Shaping a helical minibinder against SecB

A phenylalanine on a strand near the start of the SecB chain marks one end of the site studied here, which runs on across a helical surface of hydrophobic and charged side chains. SecB, from Pseudomonadota, is a chaperone that keeps proteins unfolded for export. The binder has 75 residues and meets it with two helices.

Target sequence: MSEQAQQPQGQFALQRIYVKDLSFEAPNAPKVFLAEWKPEVSVDLSTQASKLEDGKNYEVVLAVTVTVKNADQVAFIAEVKQAGIFLVDGVPEAQVGQLLGAYCPNLLFPYARETVSDVVSRGSFPQMLLAPVNFDAVFAESLRQRQASQQAAAAPAETLQ

Starting binder: HLSKRERLRRMMESFLQNMEENFEEFVEELEERAANGDEGQRERAEAALEEFEEQFEENEEAFRRFFEELLRAAS

Backbone model:
């Protein structure tokens, strides 16, 4: 009975790719279209991996927020949460972090980039293509920030806000 | 009775096939946008398709290298 609980399945599987969240707002249309187009672009990226209840599948979410200003007004805000479900079973823990924090987000990025480009063009703004992202560097920086936060949390409480 | 190495290889091939299937579905969406758009939309969709294909190939190679490292560690 207990041995039948171990299923003979692959250790890696890409189960699904989907858009988990998508929003677009052009709060200063139509006036923003009257000014010459000299955009200032701000891009915010984050990744999150969550283990599902089966203990083997992970949801990886790549969140992209693009804010574009033109003539000191917000032209648009586009937000995309691009997700994937990955079966990760029997992989050494040291490698799971790199897989979920760099490889999987890198796989998801082209889908997110196209979704952003599409929704921006639907807003009648010039097409924009997100620059390539080095997810190995993003993952390494997130590890450094987590370590710094843990060190700050160990400091006496009277020194923190 | 498959060795750990052979199971990992089959897993790699299945994963890469799933990546390709999802890629092909999204390519169909881009091609429909190109076919149904005006000239500017078509040109942008064709350029976007080229970029998407290049990134897919880079991602496929990166995952292939990752799996090959796992295979090497399993021997």
């Amino acid at each position: 009975m207990s041995e039948q609980a171990q299923q003979p399945q692959g250790q890696f599987a890409l189960q699904r790719i989907y858009v988990k969240d998508l929003s677009f707002e052009a709060p200063n249309a139509p006036k923003v279209f009257l000014a010459e187009w000299k955009p200032e672009v701000s891009v915010d990226l984050s990744t999150q991996a969550s283990k599902l209840e089966d203990g083997k599948n992970y949801e990886v979410v790549l969140a992209v927020t693009v804010t574009v200003k033109n003539a000191d007004q917000v032209a648009f805000i586009a937000e995309v949460k691009q997700a994937g479900i990955f079966l990760v079973d029997g992989v050494p823990e040291a490698q799971v972090g790199q897989l979920l924090g760099a490889y999987c987000p890198n796989l998801l990025f082209p889908y997110a980039r196209e979704t952003v480009s599409d929704v921006v063009s639907r807003g009648s703004f010039p097409q924009m293509l997100l620059a390539p992202v080095n997810f190995d560097a993003v993952f390494a920086e997130s590890l450094r920030q987590r370590q710094a936060s843990q060190q700050a949390a160990a400091a006496p409480a009277e020194t923190l806000q | 009775h498959l060795s750990k190495r052979e199971r990992l290889r089959r897993m790699m091939e299945s994963f890469l096939q799933n990546m390709e299937e999802n890629f092909e579905e999204f390519v169909e969406e881009l091609e429909e946008r190109a076919a149904n758009g005006d000239e500017g939309q078509r040109e942008r969709a064709e350029a976007a398709l080229e970029e998407f294909e290049e990134q897919f190939e880079e991602n496929e190679e990166a995952f292939r290298r990752f799996f090959e490292e796992l295979l090497r560690a399993a021997s």

All structures and binding outcomes here are computed estimates, and none has been measured. Each variant makes one edit to the binder and is compared with the baseline, the best design up to that point.

1. Problem: Phe15, on the binder's first helix, lies against SecB Phe12, Ala13, Leu14, Phe86 and Leu107. What does p.Phe15Trp do? Solution: It is expected to reduce affinity sharply, and the baseline stands. The model finds no reliable placement for the binder. With so many neighbours around the original ring, there is probably too little room for the larger indole.

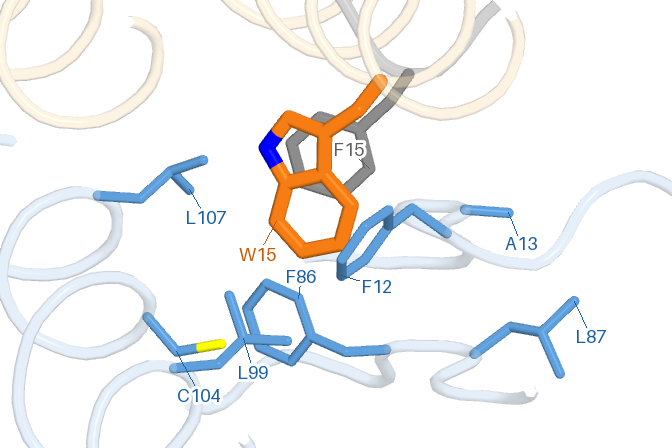
The p.Phe15Trp edit near SecB Phe12, Ala13, Phe86 and Leu107, with the old side chain gray, the new one orange and target residues blue. These views use one predicted model apiece and draw its polar contacts as dashes; a bond that most other predictions lack is treated as absent in the text.

2. Problem: Binder Arg33, further along the first helix, forms salt bridges with SecB Glu114 and Asp118. How does p.Arg33Ile fare? Solution: By the model, this variant is far less likely to bind, so arginine stays. No trustworthy complex emerges. A short, uncharged isoleucine cannot pair with either carboxylate, which plausibly removes an anchor at this end of the site.

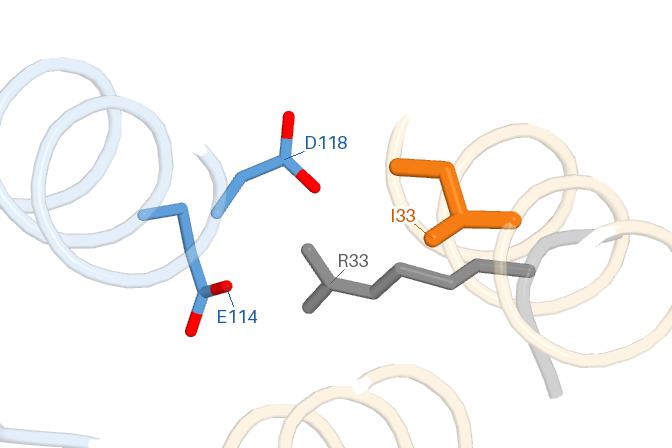
The p.Arg33Ile variant laid onto the earlier design's pose, beside SecB Glu114 and Asp118.

3. Problem: Ala48, on the binder's second helix, only grazes SecB Glu114. What follows from p.Ala48Leu? Solution: The edit is predicted to strengthen binding, and this variant becomes the baseline. Leucine reaches SecB Ser117 and Leu129. One turn away, binder Phe52 gives up the target's Tyr111 and gains Arg113, Glu114 and Leu129. The longer hydrophobic side chain seems to fill space that alanine leaves empty, helping its aromatic neighbour settle against the target.

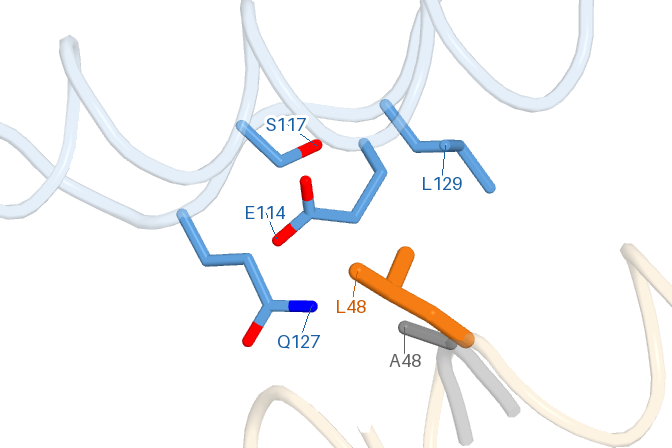
The p.Ala48Leu edit among SecB Glu114, Ser117, Gln127 and Leu129.

4. Problem: In the baseline, Phe63 of the binder's second helix rests on SecB Leu99, Tyr103 and Leu107. What is the effect of p.Phe63Met? Solution: Weaker binding is predicted, and the edit is dropped. Methionine keeps Leu99 and Tyr103 but misses Leu107, while binder Ala62 loses touch with Tyr103. Although still hydrophobic, a slim, flexible chain probably covers this patch less fully than a flat ring.

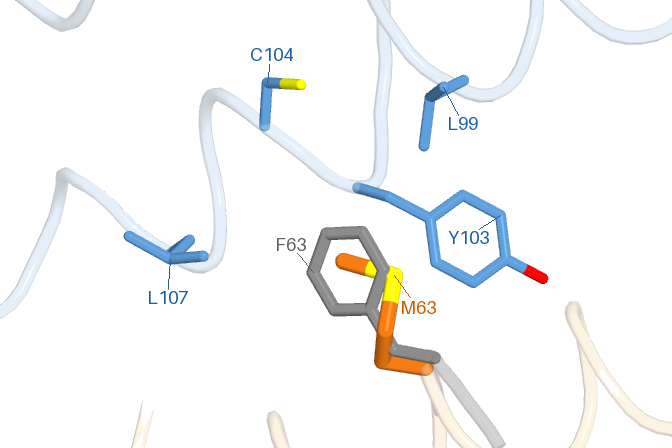
The p.Phe63Met edit with SecB Leu99, Tyr103, Cys104 and Leu107.

5. Problem: Binder Asn59, midway along the second helix, sits against SecB Asn106 and hydrogen-bonds to both its side chain and its backbone. How does p.Asn59Leu compare? Solution: It is expected to reduce affinity and is not kept. Leucine touches the target's Asn106 and Leu107, but both hydrogen bonds disappear and contacts shift elsewhere. The shapes of the two residues are similar, so the likely loss is the amide, whose polar pairing the extra packing does not repay.

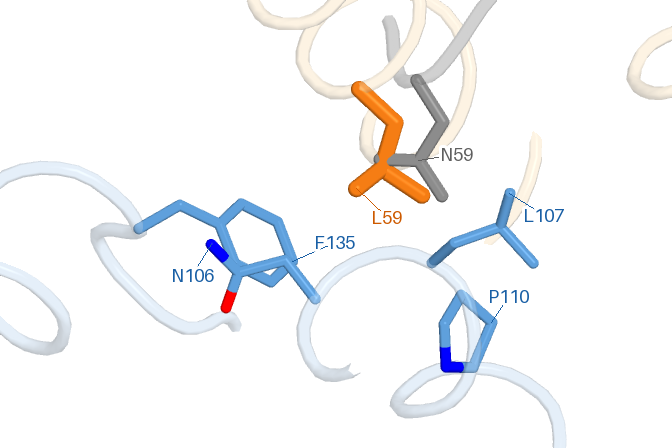
The p.Asn59Leu edit beside SecB Asn106, Leu107, Pro110 and Phe135.

6. Problem: Phe66, late in the binder's second helix, covers SecB Gln95, Leu99 and Tyr103. What happens with p.Phe66Ile? Solution: The model makes binding much less likely, leaving the baseline as it is. The variant cannot be positioned on SecB with any certainty. Isoleucine is hydrophobic but shorter and branched near the backbone, so it may be unable to span these successive turns of the target helix.

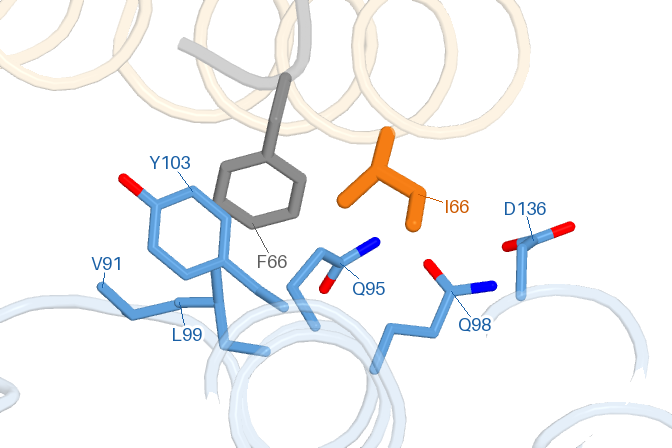
The p.Phe66Ile edit near SecB Val91, Gln95, Leu99 and Tyr103.

7. Problem: Ala62, on the binder's second helix, touches SecB Tyr103. What does p.Ala62Lys bring? Solution: Predicted affinity is essentially unchanged, and alanine is retained. Lysine keeps the Tyr103 contact and adds a salt bridge to SecB Asp136. The new pair may gain about as much as it costs to shed water and restrain a flexible side chain.

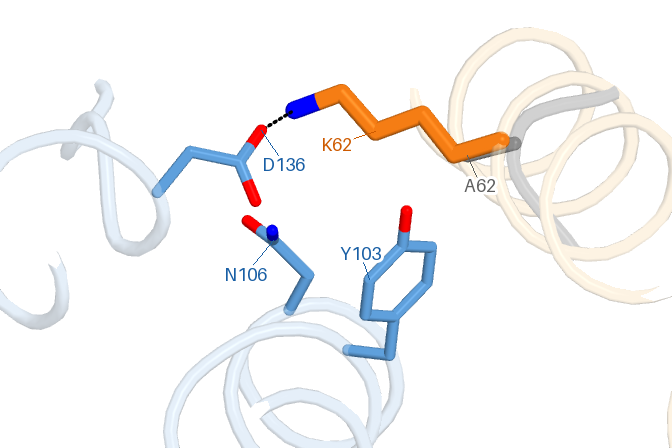
The p.Ala62Lys edit with SecB Tyr103, Asn106 and Asp136.

8. Problem: In the current baseline, binder Arg33 makes a salt bridge with SecB Glu114. What is the outcome of p.Arg33Asn? Solution: This edit is predicted to weaken binding greatly, and it is discarded. Asparagine holds no lasting contact with the target. Since a polar replacement suffers as the hydrophobic isoleucine does, the position appears to need arginine's reach, its positive charge, or both.

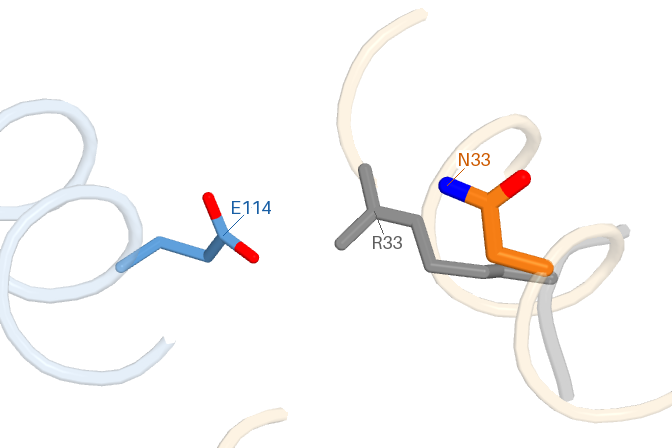
The p.Arg33Asn edit opposite SecB Glu114.

9. Problem: Binder Phe66 still lies across SecB Gln95, Leu99 and Tyr103. How does the design respond to p.Phe66Thr? Solution: A large drop in affinity is expected, so the ring stays. The model settles on no dependable arrangement of the two chains. Threonine, like isoleucine, is short and branched at its beta carbon, and both results suggest that this surface calls for a broad side chain.

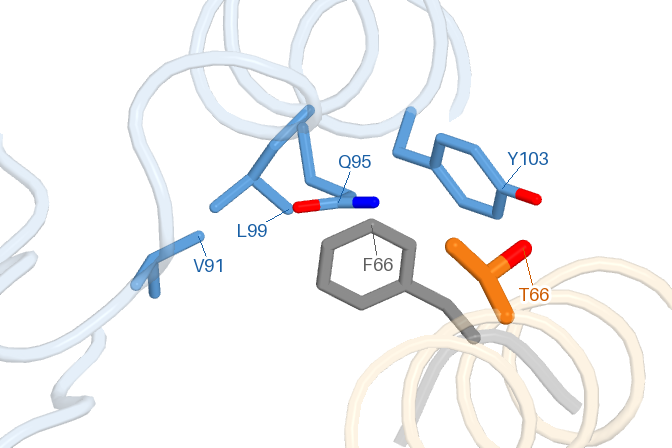
The p.Phe66Thr variant laid onto the earlier design's pose, near SecB Val91, Gln95, Leu99 and Tyr103.

10. Problem: Gln55, on the binder's second helix, leans on SecB Pro110 and hydrogen-bonds to Arg113. What comes of p.Gln55Tyr? Solution: The variant is less likely to bind, by the model, and the baseline holds. Tyrosine contacts the target's Asn106, Phe109 and Pro110 and hydrogen-bonds to Asn106, but the bond to Arg113 goes. So does a hydrogen bond from the backbone of binder Phe23 to SecB Tyr111. The ring may win its local contacts at the expense of the wider fit.

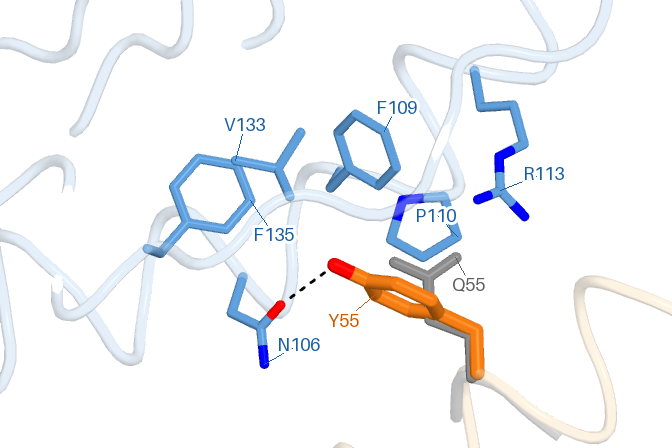
The p.Gln55Tyr edit among SecB Asn106, Phe109, Pro110 and Arg113.

11. Problem: Binder Glu51, also on the second helix, touches SecB Arg113 and Leu129 and forms a salt bridge with that arginine. What does p.Glu51Trp do? Solution: It is predicted to weaken binding severely and goes no further. Tryptophan rests on Arg113 alone, without the salt bridge, and neighbouring binder Phe52 loses both Arg113 and Leu129. The lost charge, the added bulk, or both could be responsible.

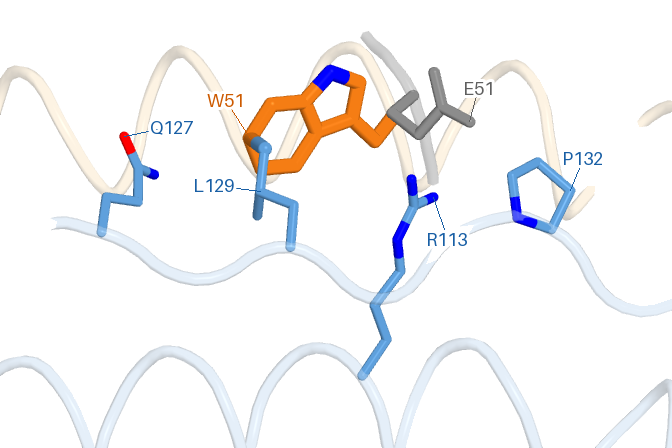
The p.Glu51Trp edit with SecB Arg113, Gln127, Leu129 and Pro132.

12. Problem: Phe67, near the end of the binder's second helix, meets SecB Phe12. How does p.Phe67Tyr fare? Solution: Lower affinity is expected, and phenylalanine remains. Tyrosine still meets Phe12, while binder Phe63 moves from the target's Leu99 toward Phe12 and binder Phe15 loses SecB Phe86. The added hydroxyl may sit awkwardly in this hydrophobic cluster and nudge the other rings.

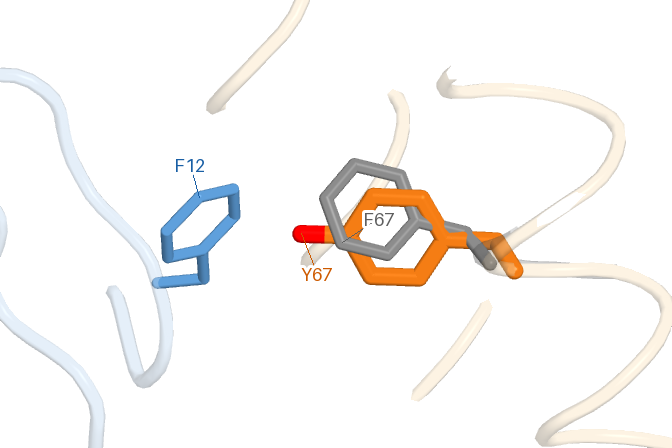
The p.Phe67Tyr edit beside SecB Phe12.

13. Problem: Asn22, on the binder's first helix, touches Leu14 and Ile17 of a SecB strand. What is the effect of p.Asn22His? Solution: The edit is expected to enhance affinity and is carried into the baseline alongside Leu48. Histidine keeps both contacts and adds a hydrogen bond to the backbone of SecB Leu14, while binder Phe63 gains the target's Phe12. An imidazole probably suits this strand because it offers a flat face for packing as well as a nitrogen that reaches the backbone.

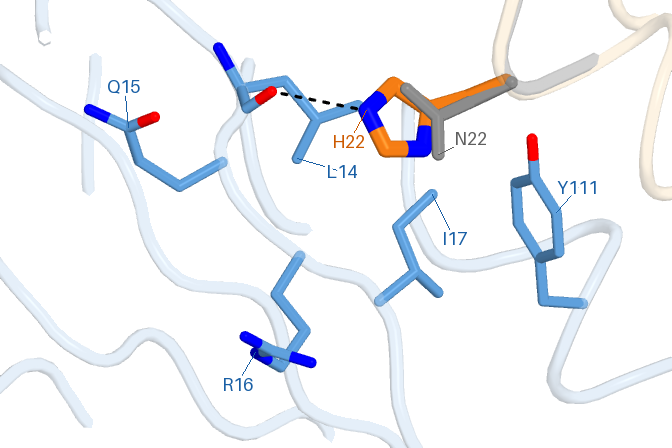
The p.Asn22His edit along SecB Leu14, Gln15, Arg16 and Ile17, with Tyr111 nearby.

14. Problem: Binder Phe15 now contacts SecB Phe12, Ala13, Leu14 and Leu107. What follows from p.Phe15Ile? Solution: By the model, binding becomes far less likely, and the edit is set aside. No convincing bound structure is obtained. With the larger tryptophan and the smaller isoleucine both faring so poorly, this pocket seems closely matched to the size and shape of a phenyl ring.

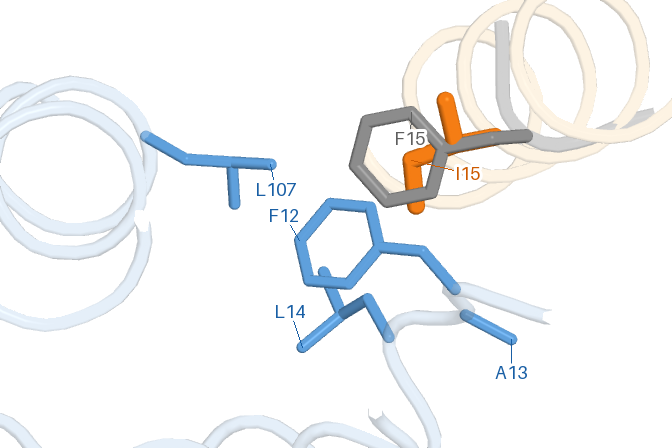
The p.Phe15Ile edit near SecB Phe12, Ala13, Leu14 and Leu107.

15. Problem: Binder Phe67 continues to rest on SecB Phe12. What happens with p.Phe67Trp? Solution: Much weaker binding is predicted, so the baseline is unchanged. Tryptophan only brushes the target's Phe12 and Val91. Binder Met11 also loses Phe12, and binder Ala62 loses SecB Tyr103. The indole is probably too large to take the phenyl ring's place without unsettling its surroundings.

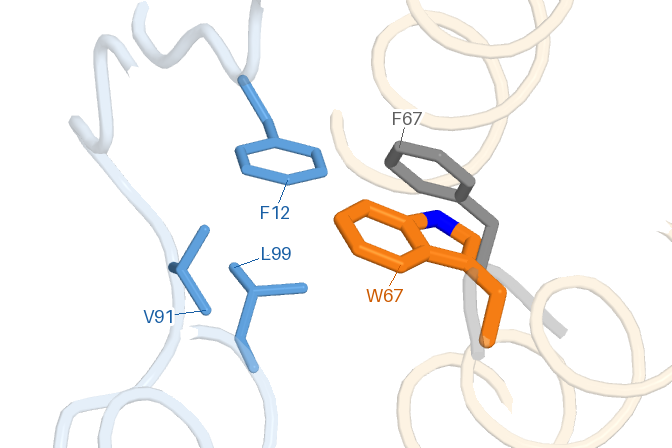
The p.Phe67Trp edit with SecB Phe12, Val91 and Leu99.

16. Problem: At the same position, where binder Phe67 touches SecB Phe12, how does p.Phe67Ile compare? Solution: It is expected to reduce affinity substantially and is not adopted. Isoleucine makes no consistent contact with the target, and other contacts rearrange, with binder Phe15 leaving SecB Leu14. Taken together, the replacements suggest that this position must reach Phe12 without extra bulk or polarity.

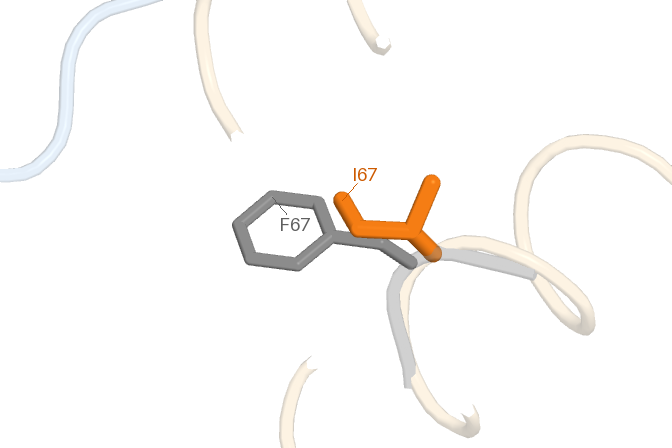
The p.Phe67Ile edit with the old binder laid onto the new pose, where no target residue is close enough to be drawn.

17. Problem: Asn18, on the binder's first helix, touches SecB Leu14 and hydrogen-bonds to its backbone. What does p.Asn18Gln change? Solution: The variant is about as likely to bind as the baseline, by the model, and asparagine stays. Glutamine preserves the hydrogen bond and packs against the target's Ala13 instead, so either amide appears to serve. Binder His22 loses its own bond to Leu14, which hints that this bond may not be the whole of histidine's benefit.

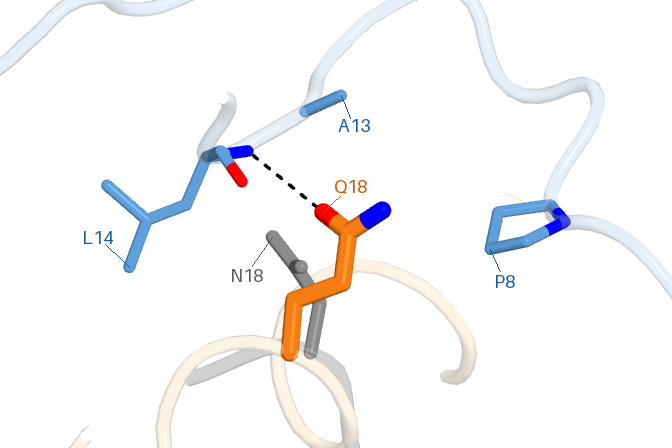
The p.Asn18Gln edit beside SecB Pro8, Ala13 and Leu14.

18. Problem: Arg44, early in the binder's second helix, lies against Gln127 in a SecB loop. What is the outcome of p.Arg44Leu? Solution: The edit is predicted to weaken binding drastically, and arginine is kept. The model cannot dock this variant reliably. That modest contact hardly explains so large an effect, though a long, charged side chain may suit these polar surroundings better than leucine.

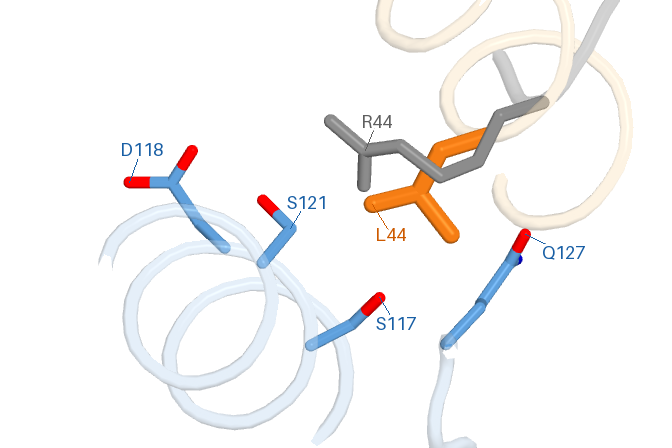
The p.Arg44Leu variant laid onto the earlier design's pose, near SecB Ser117, Asp118, Ser121 and Gln127.

19. Problem: Binder Glu51 still pairs with SecB Arg113 and touches Leu129. How does p.Glu51Pro fare? Solution: Little or no change in affinity is expected, and the baseline keeps glutamate. Proline retains Leu129 but loses the salt bridge. Binder Phe52 trades several target contacts for Tyr111, while new hydrogen bonds join the binder's Arg44 backbone to SecB Gln127 and binder Gln55 to SecB Asn106. These may compensate, even though proline usually strains a helix. The salt bridge thus looks dispensable, making bulk the likelier trouble with tryptophan.

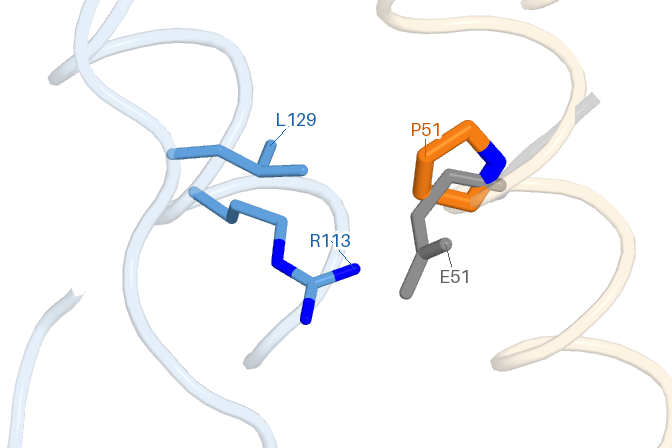
The p.Glu51Pro edit with SecB Arg113 and Leu129.

The best design overall is p.Asn22His/p.Ala48Leu. It is predicted to bind far more strongly than the starting binder, and its interface is modelled with confidence.

Final binder: HLSKRERLRRMMESFLQNMEEHFEEFVEELEERAANGDEGQRERAEALLEEFEEQFEENEEAFRRFFEELLRAAS

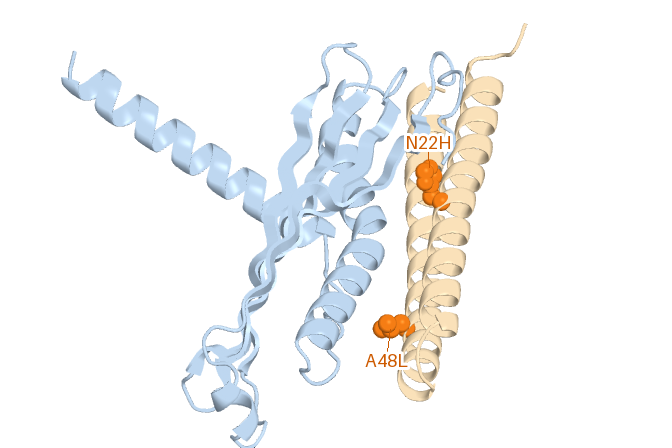
The whole final complex, with SecB pale blue, the binder pale orange and the side chains that differ from the start as orange spheres.

What does SecB want from a binder? The predictions favor phenylalanine at binder positions 15, 63, 66 and 67, covering the largely hydrophobic surface around the target's Phe12, Leu14, Leu99, Tyr103 and Leu107. They favor leucine at binder position 48, reaching SecB Leu129, and histidine at 22, lying along the target's strand. Binder Met11, Met19, Phe26, Leu30, Phe52 and Leu70 add packing, although no variant tests them.

Among polar side chains, the model prefers binder Arg33 facing SecB Glu114, binder Arg44 near the target's Gln127, and the binder amides Gln55 and Asn59 pairing with SecB Arg113 and Asn106, respectively. Either amide serves at binder position 18, and position 62 accepts alanine or lysine. The predictions argue against resizing the phenylalanines, removing either of those binder arginines, swapping the amides at 55 and 59 for hydrophobic or aromatic groups, and placing a bulky ring at 51.